# Reading a minibinder's interface with a helix-turn-helix regulator

The starting design is a 92-residue minibinder that rests two helices and their connecting loop against a largely helical surface of its target, a helix-turn-helix transcriptional regulator from Rhodobacterales. All structures and binding effects here are evaluated by computation, not measured.

Target sequence: MNTIDSVVGKRIRASRRALGMSQADLGRAIGVRFQQVQKYETGANRVSASRLWAIADVLGVDVTQFFDGIEPVVASGVGKDARTRDTMSYLSDSEKLELVELFSALPSSQRQAVLAIIRSMADSEAHAALAAVT

Starting binder sequence: SSEEERQIRILLRILEILAKLGYKMFSSGENLNFVYKLVNLQVAAVLRPGSSPEAKELVIEHLEKVKEKYGKDNEKFKKKVEIQIEIIKKSQ

The two are predicted to dock like this:
Amino acid sequence: MNTIDSVVGKRIRASRRALGMSQADLGRAIGVRFQQVQKYETGANRVSASRLWAIADVLGVDVTQFFDGIEPVVASGVGKDARTRDTMSYLSDSEKLELVELFSALPSSQRQAVLAIIRSMADSEAHAALAAVT
Amino acid sequence: SSEEERQIRILLRILEILAKLGYKMFSSGENLNFVYKLVNLQVAAVLRPGSSPEAKELVIEHLEKVKEKYGKDNEKFKKKVEIQIEIIKKSQ
Repeated sequence: MNTIDSVVGKRIRASRRALGMSQADLGRAIGVRFQQVQKYETGANRVSASRLWAIADVLGVDVTQFFDGIEPVVASGVGKDARTRDTMSYLSDSEKLELVELFSALPSSQRQAVLAIIRSMADSEAHAALAAVT
Repeated sequence: SSEEERQIRILLRILEILAKLGYKMFSSGENLNFVYKLVNLQVAAVLRPGSSPEAKELVIEHLEKVKEKYGKDNEKFKKKVEIQIEIIKKSQ
């Protein structure tokens, strides 16, 4: 359906498989049937913010890892994964989750405009850090 | 249309979150320049041919709040936002 849902789903699947967990194991851990895990992993069903946090907790990863390196339509794809994560530290956990969910609902052209702005934020933070060091 | 209004509301909420983020992370002056970039994006979203009066009103109302929240101690920023509001109003 949406490109972001597909990439997030693939990331969930990769993290699950790295731990040797079946879809049934993950479904049991988060309180859903394995068929729903299957739909999350293919992007057929959008993962709610609360469910995504539960999945990240079970898989032992930071929820932001599901969004790292997404080309060129997502907020976290500013090309500086560590700096993007540092920039996002100014947001509460609920604001991070809300941003991800809202971003996935935007038309593609608006997603690219928002991404360009976020990349500008990350670049400006790097310039400010260099200026502070002199 | 109702789909247009829904998409504008989603955009405005994202930009509200990003404004809070940029305001916290950038130094004084740079923070308002960043917020103004977000203002320009909202204005562009509703100056497209065929944008409805309802979508334009949503952006105007949001820009009034941006002006009050971020402009109370900076007259240049306040006036820049006021100009953008007037541009939208004249596009109707």

Along the binder's first helix, Gln7 meets target Pro107, Ile10 and Ile14 share target Leu102 and Leu106, and Arg13 forms a salt bridge with target Glu98. Farther on, binder Ile17, Leu18 and Leu21 cover a patch that includes target Leu91, Ile118 and Met121. Binder loop residues Met25 and Phe26 also touch that methionine, while Phe34, Leu38 and Leu41 of the second helix gather around target Ile117.

## The face of the first helix

Design 1 puts I10F+L11S+L21V on the binder, and predicted affinity decreases relative to the running best, here the starting design. Binder Leu21 originally reaches target Thr87, Tyr90, Leu91 and Met121, and valine may be too short to span them. Meanwhile, Phe10 adds bulk and Ser11 replaces a leucine that only grazes the target. The variant cannot be placed reliably, so no single replacement can be blamed.

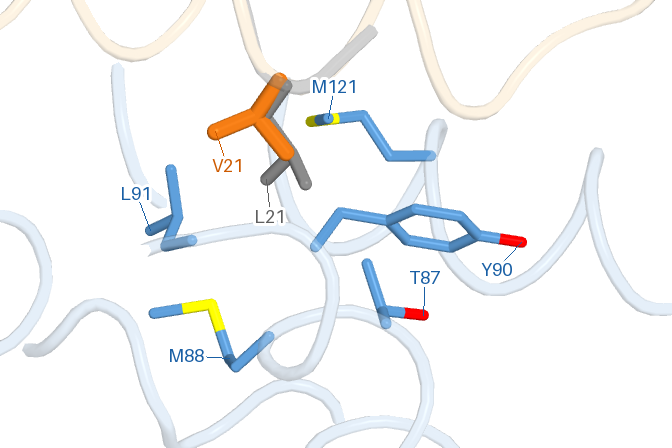
L21V, overlaid on the earlier pose near target Thr87, Tyr90, Leu91 and Met121, with the old side chain gray, the new one orange and target residues blue. Each close-up shows one of several predicted models, with close polar atoms joined by dashes; only those that persist from model to model count as bonds in the text.

With I14W+K24I+L41F in place in design 2, predicted binding falls. Binder Ile14 normally nestles among target Leu99, Leu102, Leu106 and Val114, where tryptophan may be too large. The other replacements remove a charge near target Tyr90 and enlarge a side chain beside target Ala113 and Ile117. Without a dependable pose, crowding remains a guess.

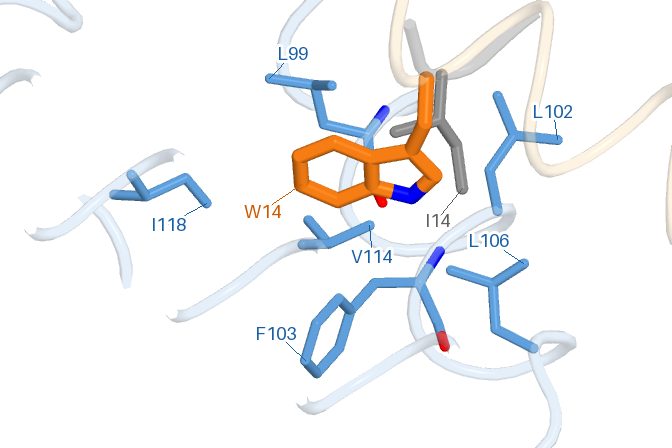
I14W among target Leu99, Leu102, Leu106 and Val114.

Against the running best, design 3, Q7N+I14F+L18R, loses on predicted affinity. An aromatic ring again replaces binder Ile14, Gln7 is shortened, and arginine replaces the leucine lying against target Ile118. Burying a charge without a partner is usually costly, but the modelled placement is too uncertain to confirm that explanation.

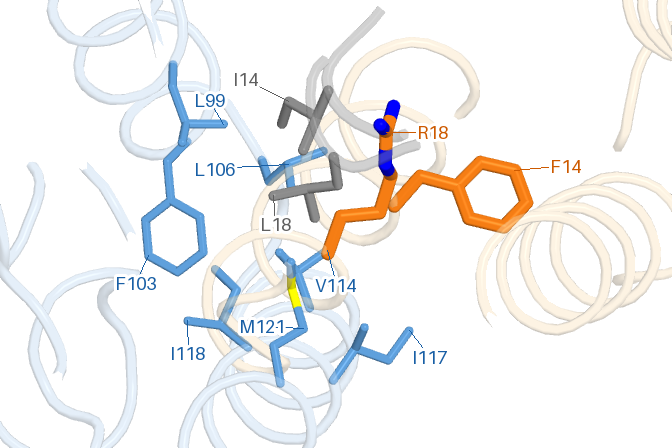
I14F and L18R, overlaid on the earlier pose near target Leu99, Leu106, Val114 and Ile118.

Given K24R, design 4 is expected to far surpass the running best in binding the target. Binder Lys24 only brushes target Tyr90. Arg24 lies against that residue, hydrogen-bonds to its backbone and forms a salt bridge with target Glu95. Since the charge is unchanged, the benefit probably comes from arginine's longer reach and its flat guanidinium group, which can serve several partners at once. Elsewhere, binder Ile17 gains target Leu99 and binder Leu41 loses target Ala113. K24R is carried forward.

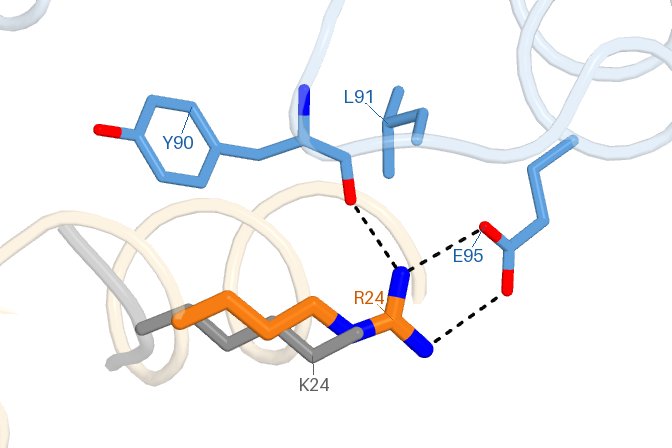
K24R beside target Tyr90, Leu91 and Glu95.

When introduced into this binder as design 5, I10M+R24H greatly impairs predicted binding, and no trustworthy pose emerges. Histidine is shorter than arginine and mostly neutral, so it is unlikely to preserve the bridge to target Glu95. A more flexible Met10 beside target Leu102 and Leu106 could also contribute.

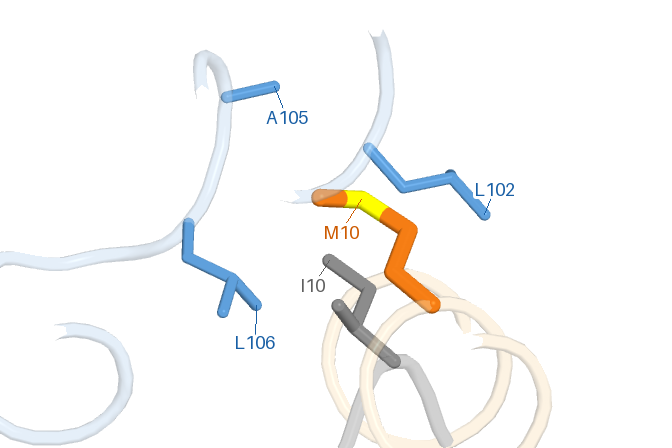
I10M near target Leu102, Ala105 and Leu106.

## The loop and its flanking helices

Per the model, L21M+F34Y in design 6 probably boosts affinity for the target. Binder Met21 keeps target Thr87 and Leu91 but trades target Tyr90 and Met121 for Met88. Binder Tyr34 stays against target Met121, leaves target Ile117 and Leu130, and hydrogen-bonds to target Ser120 and Ser124. A ring tipped with a hydroxyl seems well suited to a methionine flanked by serines. Binder Lys37 also gains a hydrogen bond to target Ser120. Both replacements are kept, although their separate contributions are unknown.

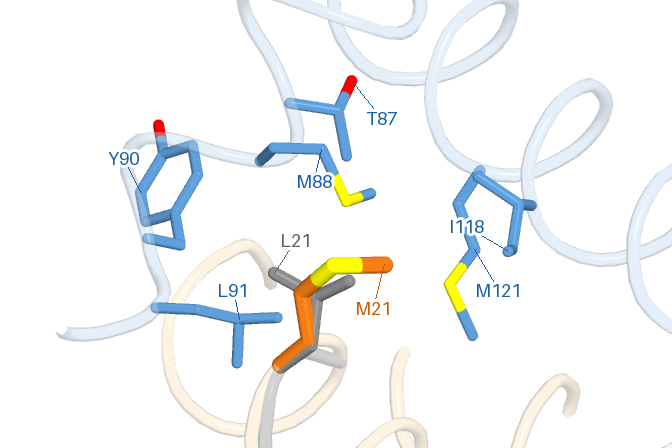
L21M among target Thr87, Met88, Tyr90, Leu91 and Met121.

Design 7 carries F26R, and computed affinity decreases sharply relative to the running best. Binder Phe26 covers target Met121, Ser124 and Glu125. Arginine still touches the glutamate and hydrogen-bonds to the serine's backbone, but it leaves the methionine and forms no salt bridge. Binder Tyr34 also loses its bond to the backbone of target Ser120. The new polar contact apparently cannot repay these losses.

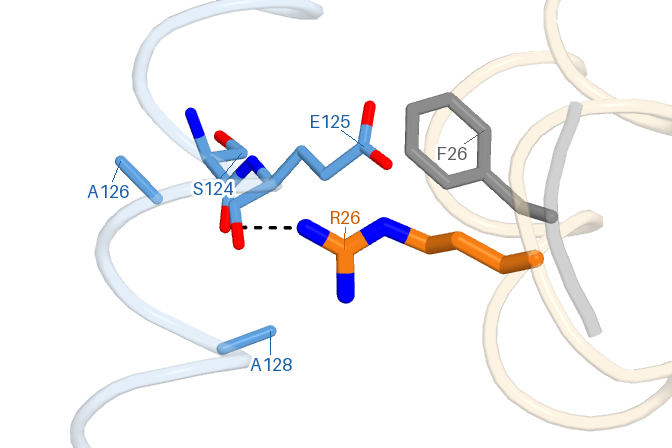
F26R near target Ser124, Glu125 and Ala128, with the old binder overlaid on the new pose.

With L18A+Y34H+L38S in place in design 8, modelled binding falls steeply. Binder Ala18 no longer reaches target Leu99 and Ile118, His34 gives up the tyrosine's packing and hydrogen bonds, and Ser38 loses target Ile117. All three side chains shrink, probably stripping support from both binder helices at once.

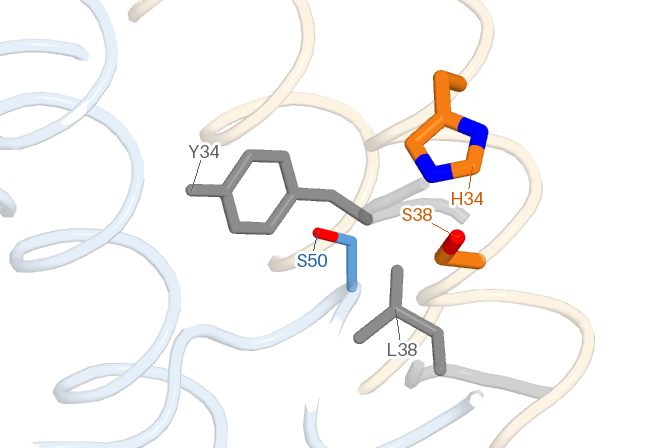
Y34H and L38S with target Ser50, the old binder overlaid on the new pose.

## From the first helix to the loop

Against the running best, design 9, L11R+R13S+R48W, loses on computed affinity. Binder position 11 moves from target Leu106 to Gln110. Binder Ser13 still touches target Leu102 but forfeits the salt bridge with target Glu98, and Trp48 finds no lasting partner. Binder Lys37, Leu38 and Leu41 lose contacts too, so the missing bridge is only one plausible cause.

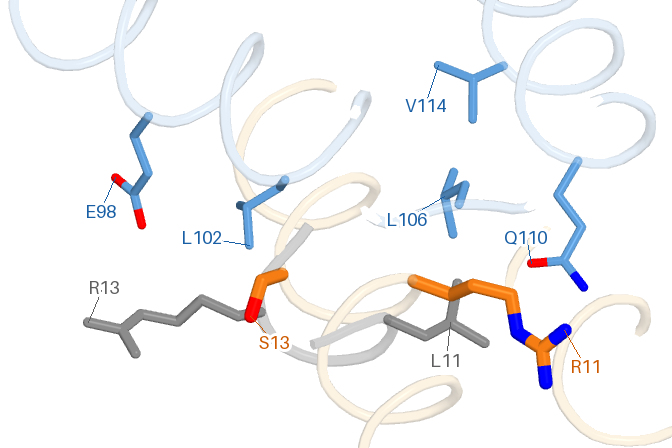
R13S and L11R near target Glu98, Leu102, Leu106 and Gln110.

Given L15A, design 10 is expected to surpass the running best in binding the target. Neither leucine nor alanine makes a stable target contact here, so direct interactions do not explain the gain. Elsewhere, binder Met21 picks up target Met121, while binder Lys37 loses its bond to target Ser120. Alanine favors helices and may let this one settle differently. L15A is retained.

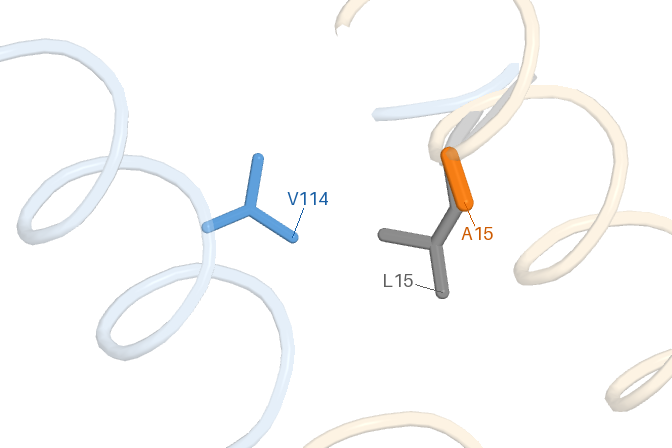
L15A with target Val114.

When introduced as design 11, Q7N+I10R+F26I improves predicted binding. Binder Asn7 sits more firmly on target Pro107, and Arg10 keeps target Leu102 while exchanging target Leu106 for Ala105. The broadest change is in the loop. Binder Ile26 leaves target Met121 and Ser124, reaches target Arg13, Thr42, Ala128 and Ala129, and hydrogen-bonds through its own backbone to target Glu125. Binder Ser27 adds a backbone bond to the same glutamate, and binder Leu11 gains target Gln110.

The branched isoleucine may favor a loop shape that fits this wider surface, but its effect is not isolated. All three replacements join the running best.

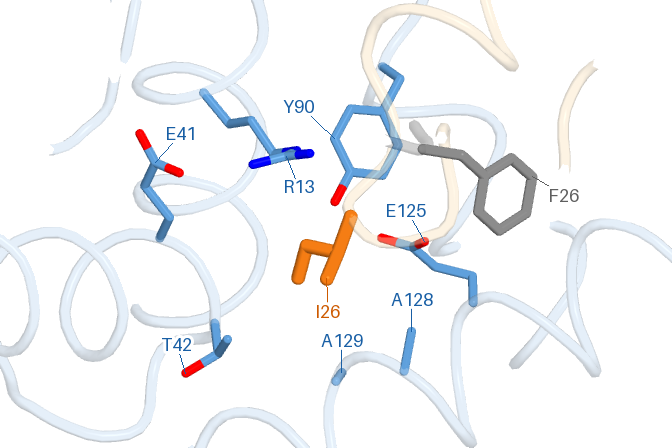
F26I among target Arg13, Thr42, Glu125, Ala128 and Ala129, with the old binder overlaid on the new pose.

Per the model, R10L+M21L in design 12 probably lowers affinity, and by a wide margin. Binder Leu10 keeps target Ala105 but loses target Leu102, and Leu21 loses target Met88. Binder Leu11 also comes away, and the backbone bond from Ile26 disappears. Leucine may lack the reach of arginine or methionine here, though either replacement could dominate the loss.

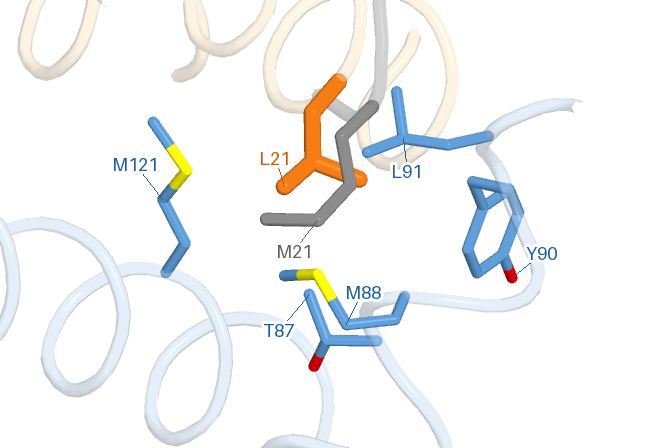
M21L near target Thr87, Met88, Leu91 and Met121, with the old binder overlaid on the new pose.

Design 13 puts N7S+I26V on the binder, and predicted affinity decreases greatly relative to the running best. Binder Ser7 only skims target Pro107. Val26, just one carbon smaller than isoleucine, loses the broad packing and the backbone bond, merely grazing target Tyr90 and Glu125. This suggests that the loop needs a close fit, although the serine may share the blame.

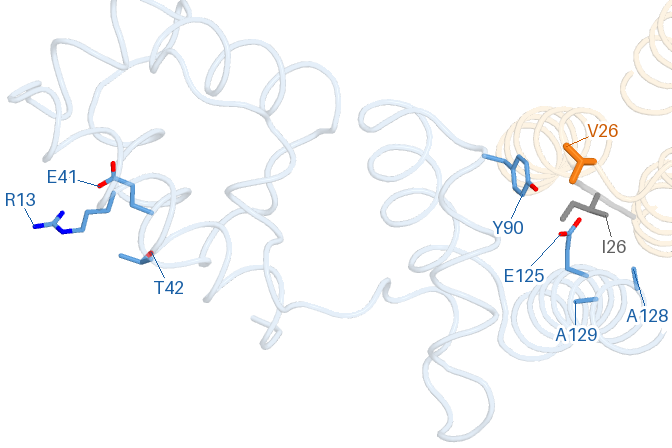
I26V near target Arg13, Thr42, Tyr90 and Glu125.

With R24T in place in design 14, predicted binding falls a long way. In the running best, binder Arg24 holds target Tyr90 and Glu95, touches target Ala14 and bonds through its backbone to target Arg13. Threonine sustains none of this, and binder Leu11, Ile17 and Met21 also shed contacts. Short, uncharged and less comfortable in a helix, it probably cannot anchor this end of the interface.

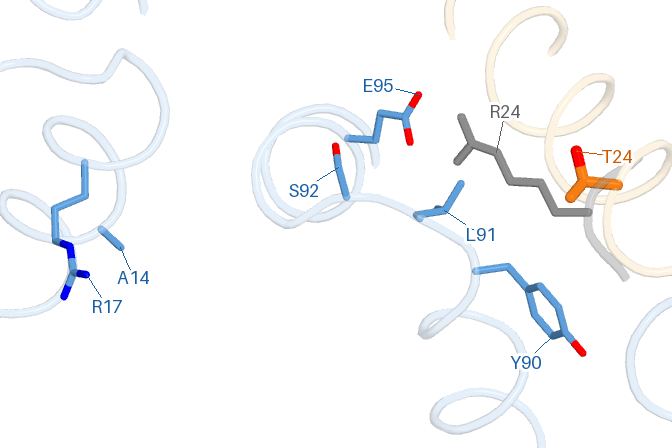
R24T near target Ala14, Arg17, Tyr90 and Glu95.

## Around target Gln110

Against the running best, design 15, L11N, loses heavily on predicted affinity. Binder Leu11 rests against target Leu106 and Gln110. Asparagine is similar in size but polar and a poorer helix former, so it may weaken the packing or the helix itself. The variant has no reliable placement to distinguish these explanations.

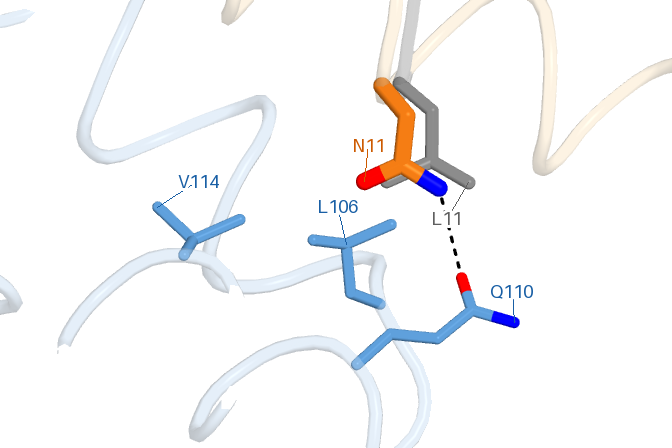
L11N beside target Leu106, Gln110 and Val114.

Given A45V, design 16 is expected to fall far short of the running best in binding the target. Binder Ala45 scarcely meets target Gln110, whereas valine presses against it. Yet binder Leu11 loses that same glutamine, and binder Ile26 loses its packing and hydrogen bond with target Glu125. The added bulk may shift the whole binder, buying a local contact at the expense of others.

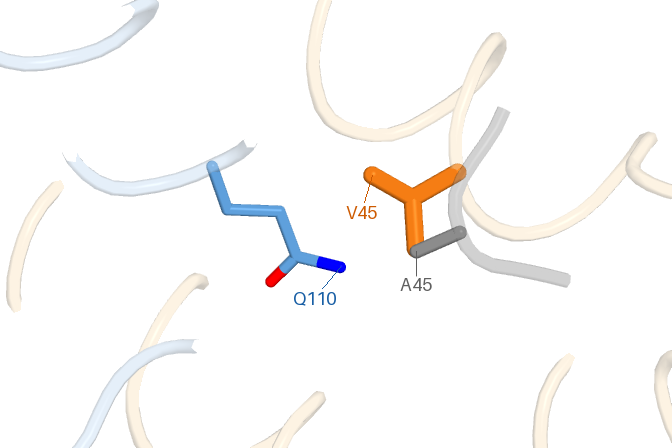
A45V beside target Gln110.

## The interface as a whole

The overall best is design 11, which carries Q7N+I10R+L15A+L21M+K24R+F26I+F34Y relative to the start. Its predicted binding is far stronger than the starting design's, and its interface is modelled with confidence.

Final binder sequence: SSEEERNIRRLLRIAEILAKMGYRMISSGENLNYVYKLVNLQVAAVLRPGSSPEAKELVIEHLEKVKEKYGKDNEKFKKKVEIQIEIIKKSQ

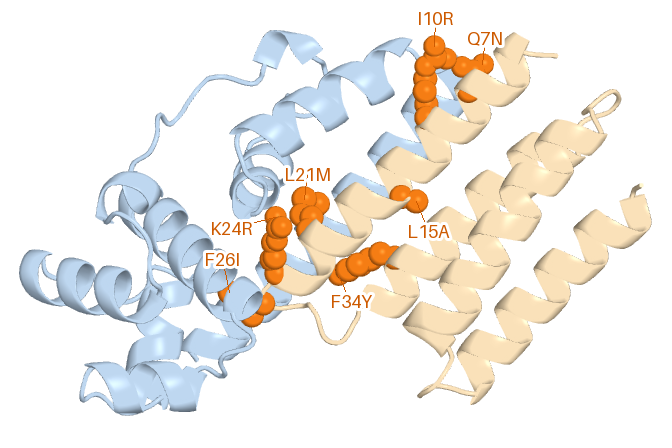
The final complex, with the target pale blue, the binder pale orange and side chains that differ from the start as orange spheres.

The predictions favor a nonpolar stripe on the binder's first helix, made of Leu11, Ile14, Ile17, Leu18 and Met21, facing the target's leucine-rich surface. Binder Arg13 pairs with target Glu98 alongside it, and Arg24, the best-supported single choice, ties its end to target Tyr90 and Glu95. They also favor a small residue at binder position 15 and, on evidence from combined replacements, a long side chain at 10, isoleucine at 26 and tyrosine at 34 facing the target's serines. Binder Leu38 and Leu41 add nonpolar support from the second helix.

The predictions most clearly disfavor asparagine at binder position 11, threonine at 24, arginine at 26 and the extra bulk of valine at 45. More tentatively, they argue against aromatic rings at 14 and against charging or shrinking position 18, where medium-sized aliphatic side chains appear to fit this target best.